# Editing a minibinder against Cullin-5

The target is Cullin-5, modelled with this sequence: MAVLFAWNQRPNEKISYENLRLATELPDPELRRTLWSLCAFPKLKRQLLLVEPHAATPKDFANDTRFWVNQEFAIVFVYFILSN

The starting binder is: SELVKKIQKVIKKAAKKAGKYAEPFEPVASAIAPVLIKEAFEDGKTDDEAVDEADDTLDDLADFWNNS

Here is the predicted structure of the unmutated complex.
Amino acid sequence: MAVLFAWNQRPNEKISYENLRLATELPDPELRRTLWSLCAFPKLKRQLLLVEPHAATPKDFANDTRFWVNQEFAIVFVYFILSN
Amino acid sequence: SELVKKIQKVIKKAAKKAGKYAEPFEPVASAIAPVLIKEAFEDGKTDDEAVDEADDTLDDLADFWNNS
Repeated sequence: MAVLFAWNQRPNEKISYENLRLATELPDPELRRTLWSLCAFPKLKRQLLLVEPHAATPKDFANDTRFWVNQEFAIVFVYFILSN
Repeated sequence: SELVKKIQKVIKKAAKKAGKYAEPFEPVASAIAPVLIKEAFEDGKTDDEAVDEADDTLDDLADFWNNS
């Protein structure tokens, strides 16, 4: 998946929504759904992505909203997922 | 492996429910499913129990996806 690949070499980097859109070239609705599911799905004990500032809905993602990979996940795990 | 095949089947089942955006849903479900399996094994569950819980949870993910 192109979204998670953005962190392949720097898994601790905070990346803005705007930079994710530029890097992935995804349409806005697809990018918002993807990020929202990875950071806000309530059935997970640990989210794959963390977000700041907090967003109550995916429409609240501003261009400067920042995302980063939950440090409990190794780069190899992220790369494995993207390779599938 | 048998576990990987069962998880892939559960992901595809949930993707049918995602409908409108099934193509971008599958990669997200594929990213989340290993997390669900890891959490189940941490709780001492068997392969079959982990798959059953992932089935229920990915079904909920499809609903969450559709309502996003």

All structures and outcomes here come from computed predictions, not from measurements.

## 1. Glu42→Ala

Glu42, on the binder's second helix, forms a salt bridge with target Arg46. How does Glu42→Ala look for binding?

Unremarkable, with predicted binding about the same, so the starting design remains the parent. Alanine makes no steady contact with the target, which suggests that this salt bridge contributes little.

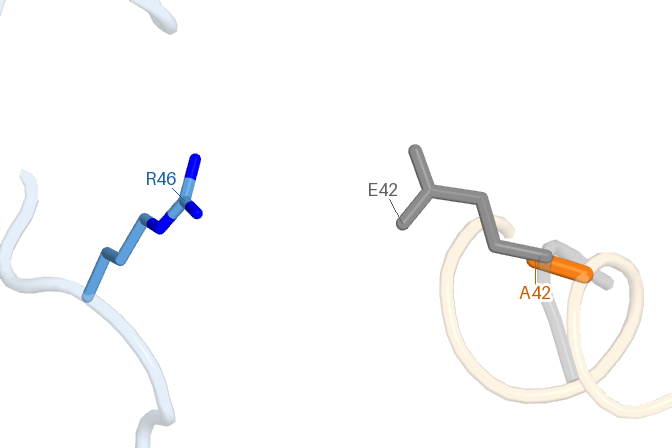
Glu42→Ala beside target Arg46, with the old side chain in gray, the new one in orange and the target in blue. Dashes in these pictures mark polar contacts in a single prediction; some don't hold up in repeat predictions, and the text doesn't count them.

## 2. Leu36→Tyr

Binder Leu36, also on the second helix, rests against target Leu44. Would Leu36→Tyr be considered an affinity-maturing edit?

No, predicted affinity stays flat, and the edit is dropped. Tyrosine meets the same Leu44, so either side chain seems able to supply the nonpolar surface needed here.

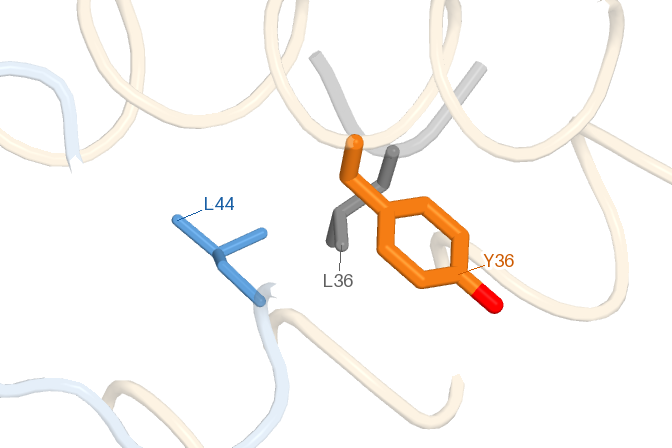
Leu36→Tyr beside target Leu44.

## 3. Phe64→Met

Phe64, on the binder's third helix, lies against target Trp36, Ser37, Ala40, Phe41 and Pro42. Is the effect of Phe64→Met on affinity enhancing, neutral or detrimental?

Neutral in the prediction, and the parent stays. Methionine keeps only the contact with Trp36, while binder Tyr21 gains a hydrogen bond to target Arg33. The aromatic ring appears dispensable when a flexible hydrophobic chain takes its place.

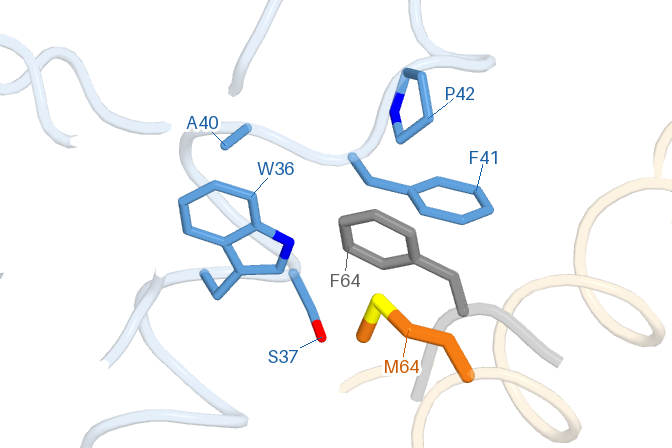
Phe64→Met with target Trp36, Ser37, Ala40, Phe41 and Pro42.

## 4. Phe64→Glu

This variant puts a carboxylate where binder Phe64 meets the target patch around Trp36 and Phe41. Is binding lost with Phe64→Glu?

Yes, predicted binding declines, and the parent is retained. Glutamate finds no lasting partner, and binder Trp65 loses its backbone hydrogen bond to target Arg33. Since methionine is tolerated, the likely trouble is placing a charge against a largely nonpolar surface.

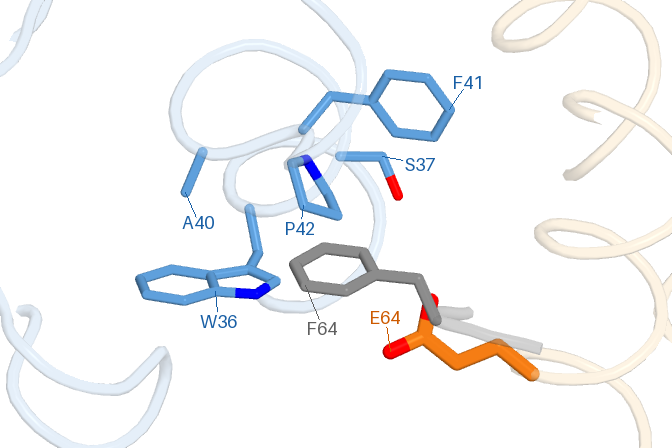
Phe64→Glu with target Trp36, Ser37, Ala40, Phe41 and Pro42.

## 5. Pro24→Ala

Binder Pro24 sits early in the second helix and touches target Glu30. With Pro24→Ala, does the binder become less sticky toward the target?

No, it is predicted to become stickier, and this variant becomes the parent. Alanine still touches Glu30. Binder Ile32 and Leu61 now reach target Ser37, while binder Asp60 and Phe64 give up some packing. Replacing the rigid proline may let the helix settle more favorably, though the contacts alone do not explain the gain.

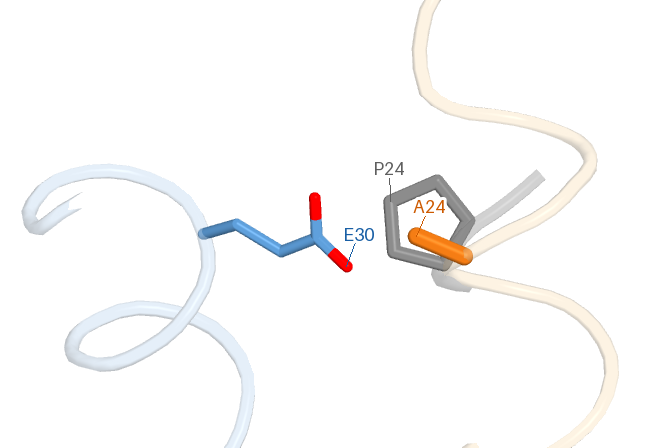
Pro24→Ala beside target Glu30.

## 6. Thr57→Ile

Thr57, on the binder's third helix, contacts Phe41 and Lys43 in a target loop. How does Thr57→Ile look for binding?

Unremarkable: computed binding is essentially unchanged, and the parent stands. Isoleucine touches the same residues, so trading a hydroxyl for more hydrocarbon seems to add little by itself.

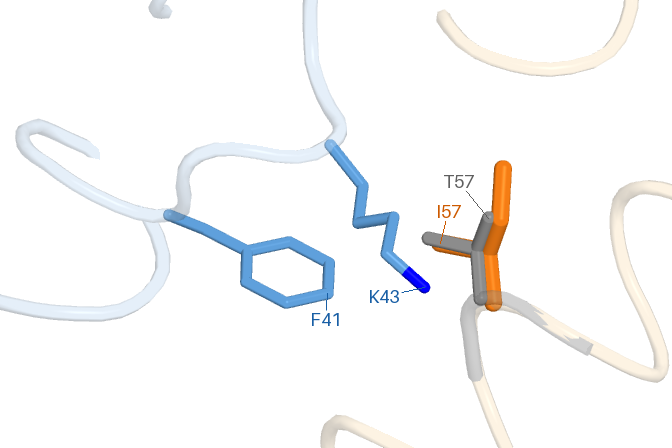
Thr57→Ile with target Phe41 and Lys43.

## 7. Ile32→Gln/Val35→Tyr

On the binder's second helix, Ile32 nestles against target Ser37, Leu38 and Leu44, and Val35 against target Leu44, Leu48 and Phe73. Would Ile32→Gln/Val35→Tyr mature affinity?

No, it severely erodes predicted affinity and is discarded. Gln32 touches Leu38 and hydrogen-bonds to the backbone of Ser37, and Tyr35 keeps Leu48 and Phe73, but neither reaches Leu44. This hydrophobic patch probably takes poorly to added polarity or bulk, although the blame cannot be assigned to either edit alone.

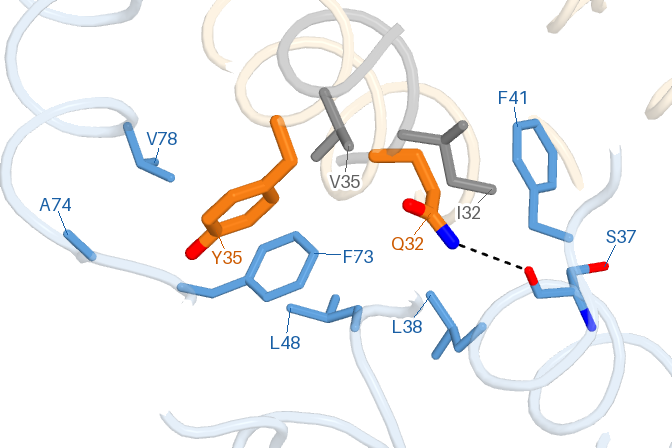
Ile32→Gln/Val35→Tyr amid target residues including Ser37, Leu38, Leu48 and Phe73.

## 8. Ser68→Asp

Ser68, the binder's C-terminal residue, hydrogen-bonds to target Arg33 through both backbone and side chain. Should Ser68→Asp be classed as enhancing, neutral or detrimental?

Neutral for modelled affinity, so serine stays. Aspartate keeps only the backbone bond and forms no salt bridge, despite its complementary charge. A chain end may be too mobile to hold such a pair.

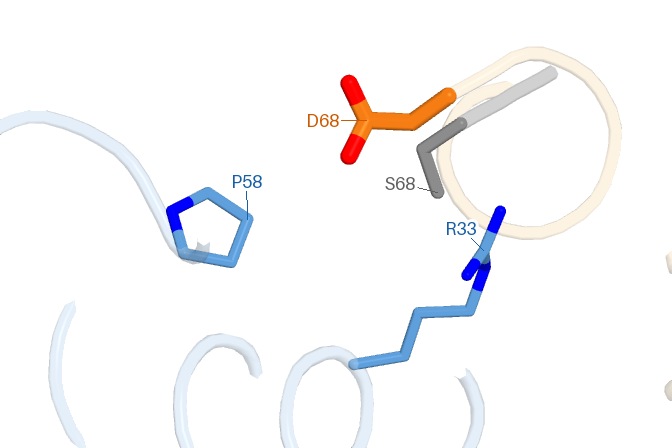
Ser68→Asp with target Arg33 and Pro58.

## 9. Leu61→Tyr/Ser68→Lys

Binder Leu61, on the third helix, presses against target Ser37 and Phe41, while binder Ser68 bonds to target Arg33. Is binding lost with Leu61→Tyr/Ser68→Lys?

Yes, predicted binding falls steeply, and neither edit is kept. The variant cannot be placed reliably on the target, so its contacts are unknown. Tyrosine might crowd the interface and lysine might repel Arg33, but their effects cannot be separated.

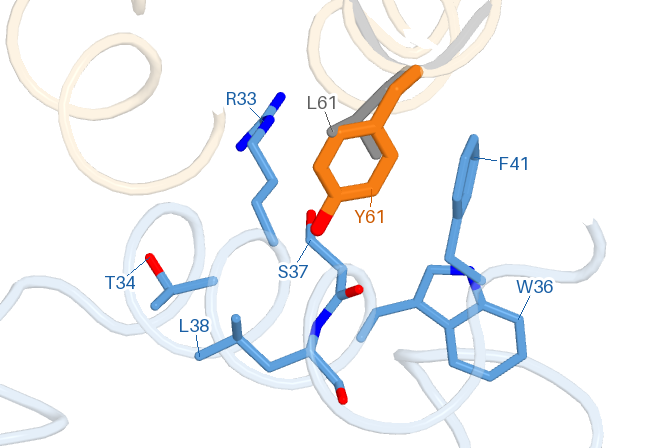
Leu61→Tyr, with the variant overlaid on the parent's pose, near target Arg33, Thr34, Trp36, Ser37, Leu38 and Phe41.

## 10. Lys38→Leu/Glu42→Asp

On the binder's second helix, Lys38 holds a positive charge near target Arg46, with which binder Glu42 pairs. Does Lys38→Leu/Glu42→Asp make the binder less sticky?

No, it is expected to be about equally sticky, and the parent is unchanged. Leu38 has no stable target contact and Asp42 keeps the salt bridge, while binder Glu39 loses its own bridge to Arg46. That loss may offset the relief of repulsion, or these charges may simply matter little.

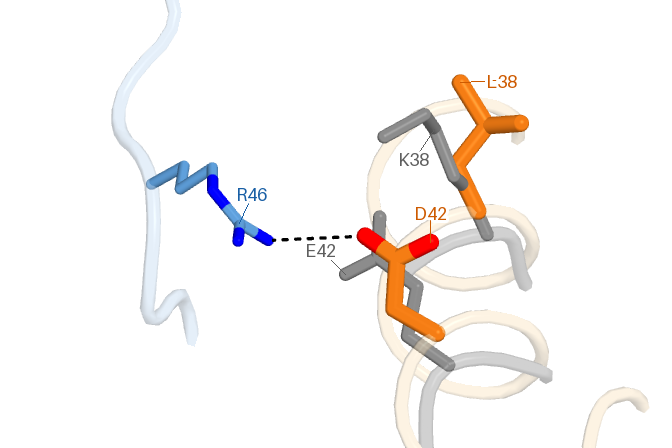
Lys38→Leu/Glu42→Asp beside target Arg46.

## 11. Ala31→Val/Thr57→Ile

Binder Ala31, on the second helix, touches target Phe80, and binder Thr57 meets target Phe41 and Lys43. How does Ala31→Val/Thr57→Ile look for binding?

Promising: predicted binding improves, and both edits pass into the new parent. Val31 reaches target Met1 and Leu4 as well as Phe80, while Ile57 keeps threonine's partners. Thr57→Ile alone is neutral on the same parent, so the gain probably comes from valine filling hydrophobic space that alanine leaves open.

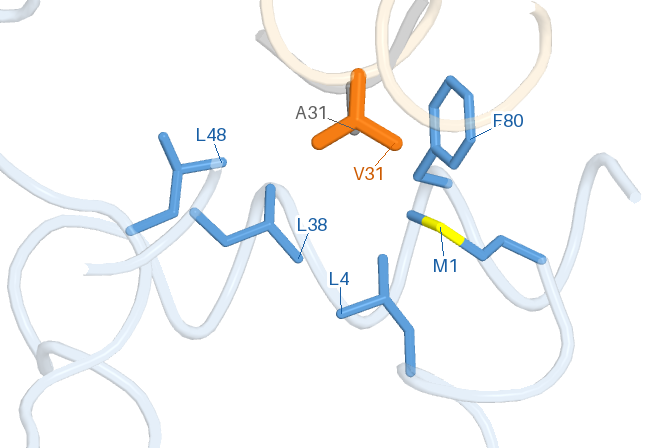
Ala31→Val with target Met1, Leu4, Leu38, Leu48 and Phe80.

## 12. Ile32→Val

Binder Ile32 fits against target Ser37, Leu38 and Leu44, and valine is one carbon smaller. Would Ile32→Val count as affinity-maturing?

No, computed affinity erodes sharply, and isoleucine stays. Valine only grazes those residues. Both side chains are hydrophobic and β-branched, so the large loss points to reach: isoleucine's extra carbon seems necessary for close packing.

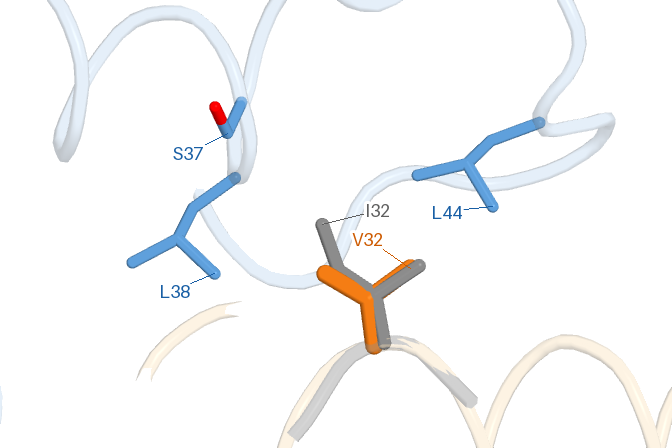
Ile32→Val with target Ser37, Leu38 and Leu44.

## 13. Glu42→Gln

In the current parent, binder Glu42 still forms its salt bridge with target Arg46. Is Glu42→Gln enhancing, neutral or detrimental?

Neutral for predicted affinity, and the edit is not adopted. The uncharged glutamine has no persistent contact with the target. As with alanine here, the bridge appears expendable.

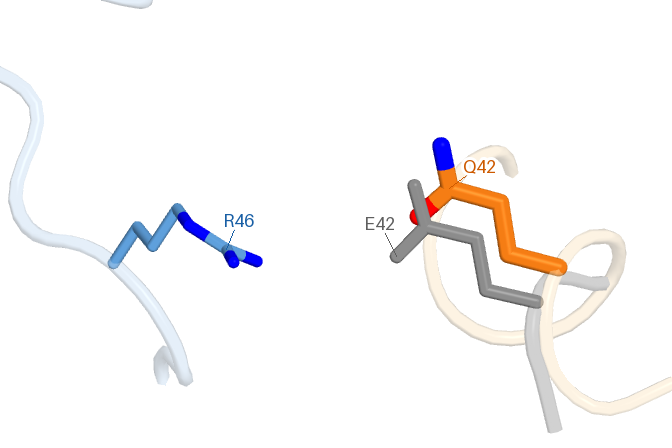
Glu42→Gln beside target Arg46.

## 14. Trp65→Gln

Trp65, on the binder's third helix, lies against target Arg33 and Thr34, hydrogen-bonds to target Ser37, and bonds to Arg33 through its backbone. Is binding lost with Trp65→Gln?

Yes, modelled binding declines greatly, and the parent holds. Glutamine preserves the hydrogen bonds and touches Ser37, but no longer covers Arg33 and Thr34. This suggests that much of tryptophan's value lies in its broad ring, which hydrogen bonds alone do not replace.

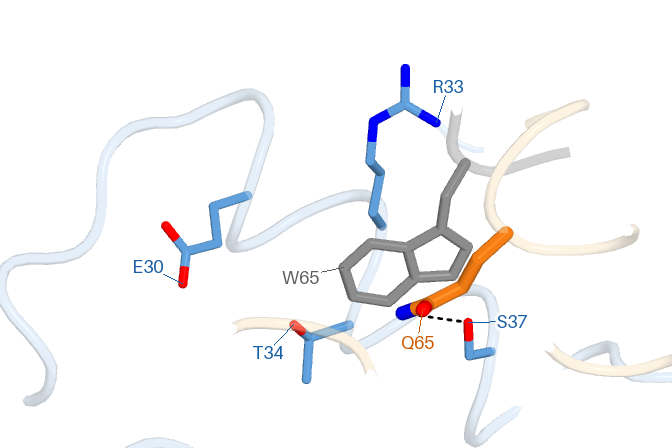
Trp65→Gln with target Glu30, Arg33, Thr34 and Ser37.

## 15. Glu39→Trp/Asp43→Gln

Late in the binder's second helix, Glu39 touches target Lys45 and hydrogen-bonds to the target backbone at Lys45 and Arg46. Binder Asp43 forms a salt bridge with Lys45. With Glu39→Trp/Asp43→Gln, does the binder become less sticky?

Yes, it is predicted to be less sticky, and the pair is set aside. Trp39 leans on Lys45 and Arg46 without those hydrogen bonds, Gln43 makes no steady contact, and binder Val35 and Leu36 lose target Leu44. The loop seems to prefer acidic partners here, though either edit could be responsible.

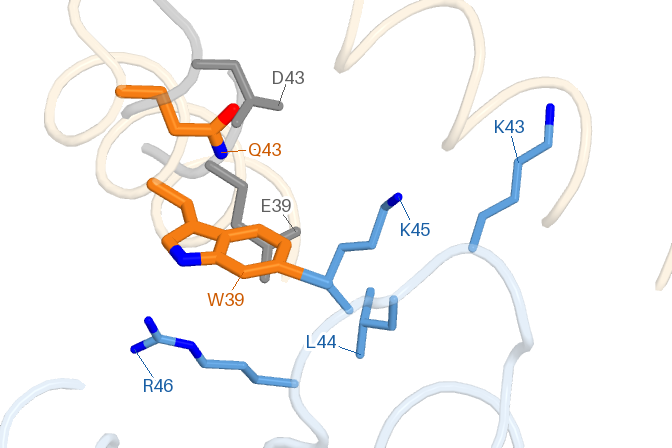
Glu39→Trp/Asp43→Gln with target Lys43, Leu44, Lys45 and Arg46.

## 16. Ser30→Tyr

Binder Ser30, on the second helix, has no consistent contact with the target. How does Ser30→Tyr look for binding?

Unremarkable, with predicted binding level and the parent kept. Tyrosine merely brushes target Phe80, so this position probably lies too far to the side for added bulk to help.

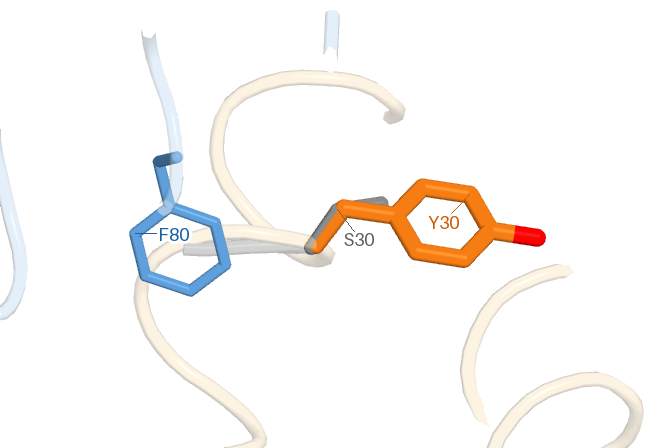
Ser30→Tyr beside target Phe80.

## 17. Trp65→Tyr

This variant places a smaller aromatic ring where binder Trp65 meets target Arg33, Thr34 and Ser37. Would Trp65→Tyr be an affinity-maturing edit?

No, predicted affinity drops far below that of the parent, which keeps its tryptophan. Tyrosine retains the packing and backbone bond with Arg33 but loses Thr34 and the hydrogen bond to Ser37. Taken with the glutamine variant, this suggests that the site needs the indole's combination of surface and hydrogen bonding.

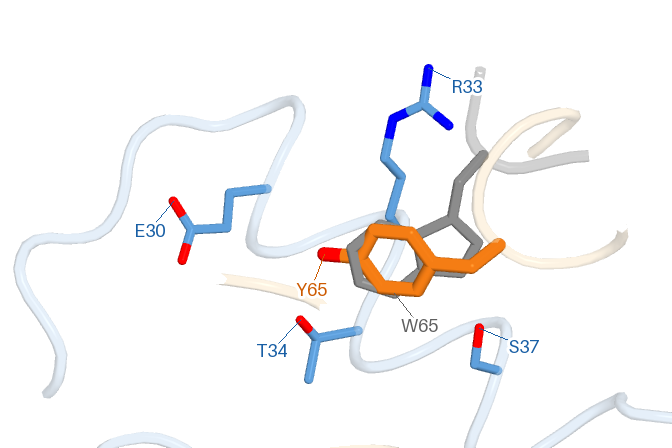
Trp65→Tyr with target Glu30, Arg33, Thr34 and Ser37.

## 18. Val31→Phe/Glu42→Asp

Binder Val31 contacts target Met1, Leu4 and Phe80, and binder Glu42 pairs with target Arg46. Is Val31→Phe/Glu42→Asp enhancing, neutral or detrimental?

Neutral for computed affinity, so the parent remains. Phe31 keeps valine's partners and adds target Leu38, Leu48, Val76 and Phe77. However, Asp42 makes no stable contact, and binder Glu39 loses its hydrogen bonds to the target backbone. Gains around the ring may be cancelled by losses along the loop.

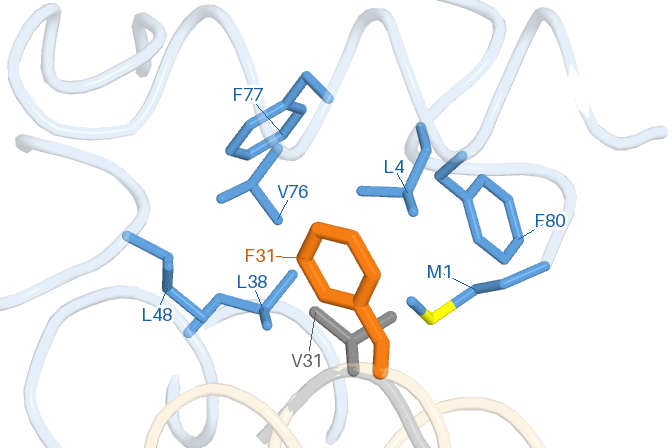
Val31→Phe with target Met1, Leu4, Leu38, Leu48, Val76, Phe77 and Phe80.

## What the predictions favor

The best design carries Pro24→Ala/Ala31→Val/Thr57→Ile. It is predicted to bind far better than the starting design, with moderate confidence in the modelled interface.

Its sequence is: SELVKKIQKVIKKAAKKAGKYAEAFEPVASVIAPVLIKEAFEDGKTDDEAVDEADDILDDLADFWNNS

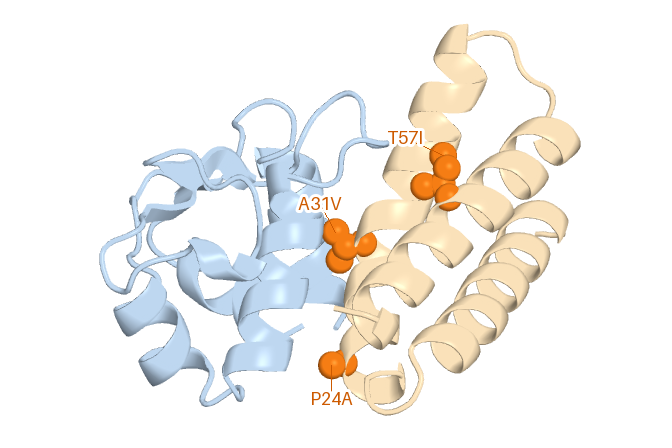
The final complex, with the target in pale blue, the binder in pale orange and the side chains from Pro24→Ala/Ala31→Val/Thr57→Ile as orange spheres.

The predictions favor a closely fitted hydrophobic face on the binder's second helix: Ile32 against target Leu38 and Leu44, Val35 against target Leu48 and Phe73, and valine rather than alanine at position 31, facing target Met1, Leu4 and Phe80. They also prefer alanine to proline at binder position 24.

On the third helix, they favor Trp65 across target Arg33, Thr34 and Ser37, and a nonpolar residue, phenylalanine or methionine, at position 64 beside target Trp36. Binder Glu39 and Asp43 are best kept together opposite target Lys45 and Arg46, whereas binder positions 30, 36, 42 and 57 tolerate the replacements tried.

The edits to avoid, by these predictions, are shortening Ile32, replacing Trp65 with a smaller side chain and putting a negative charge at position 64. The pairs Ile32→Gln/Val35→Tyr and Leu61→Tyr/Ser68→Lys are also strongly disfavored.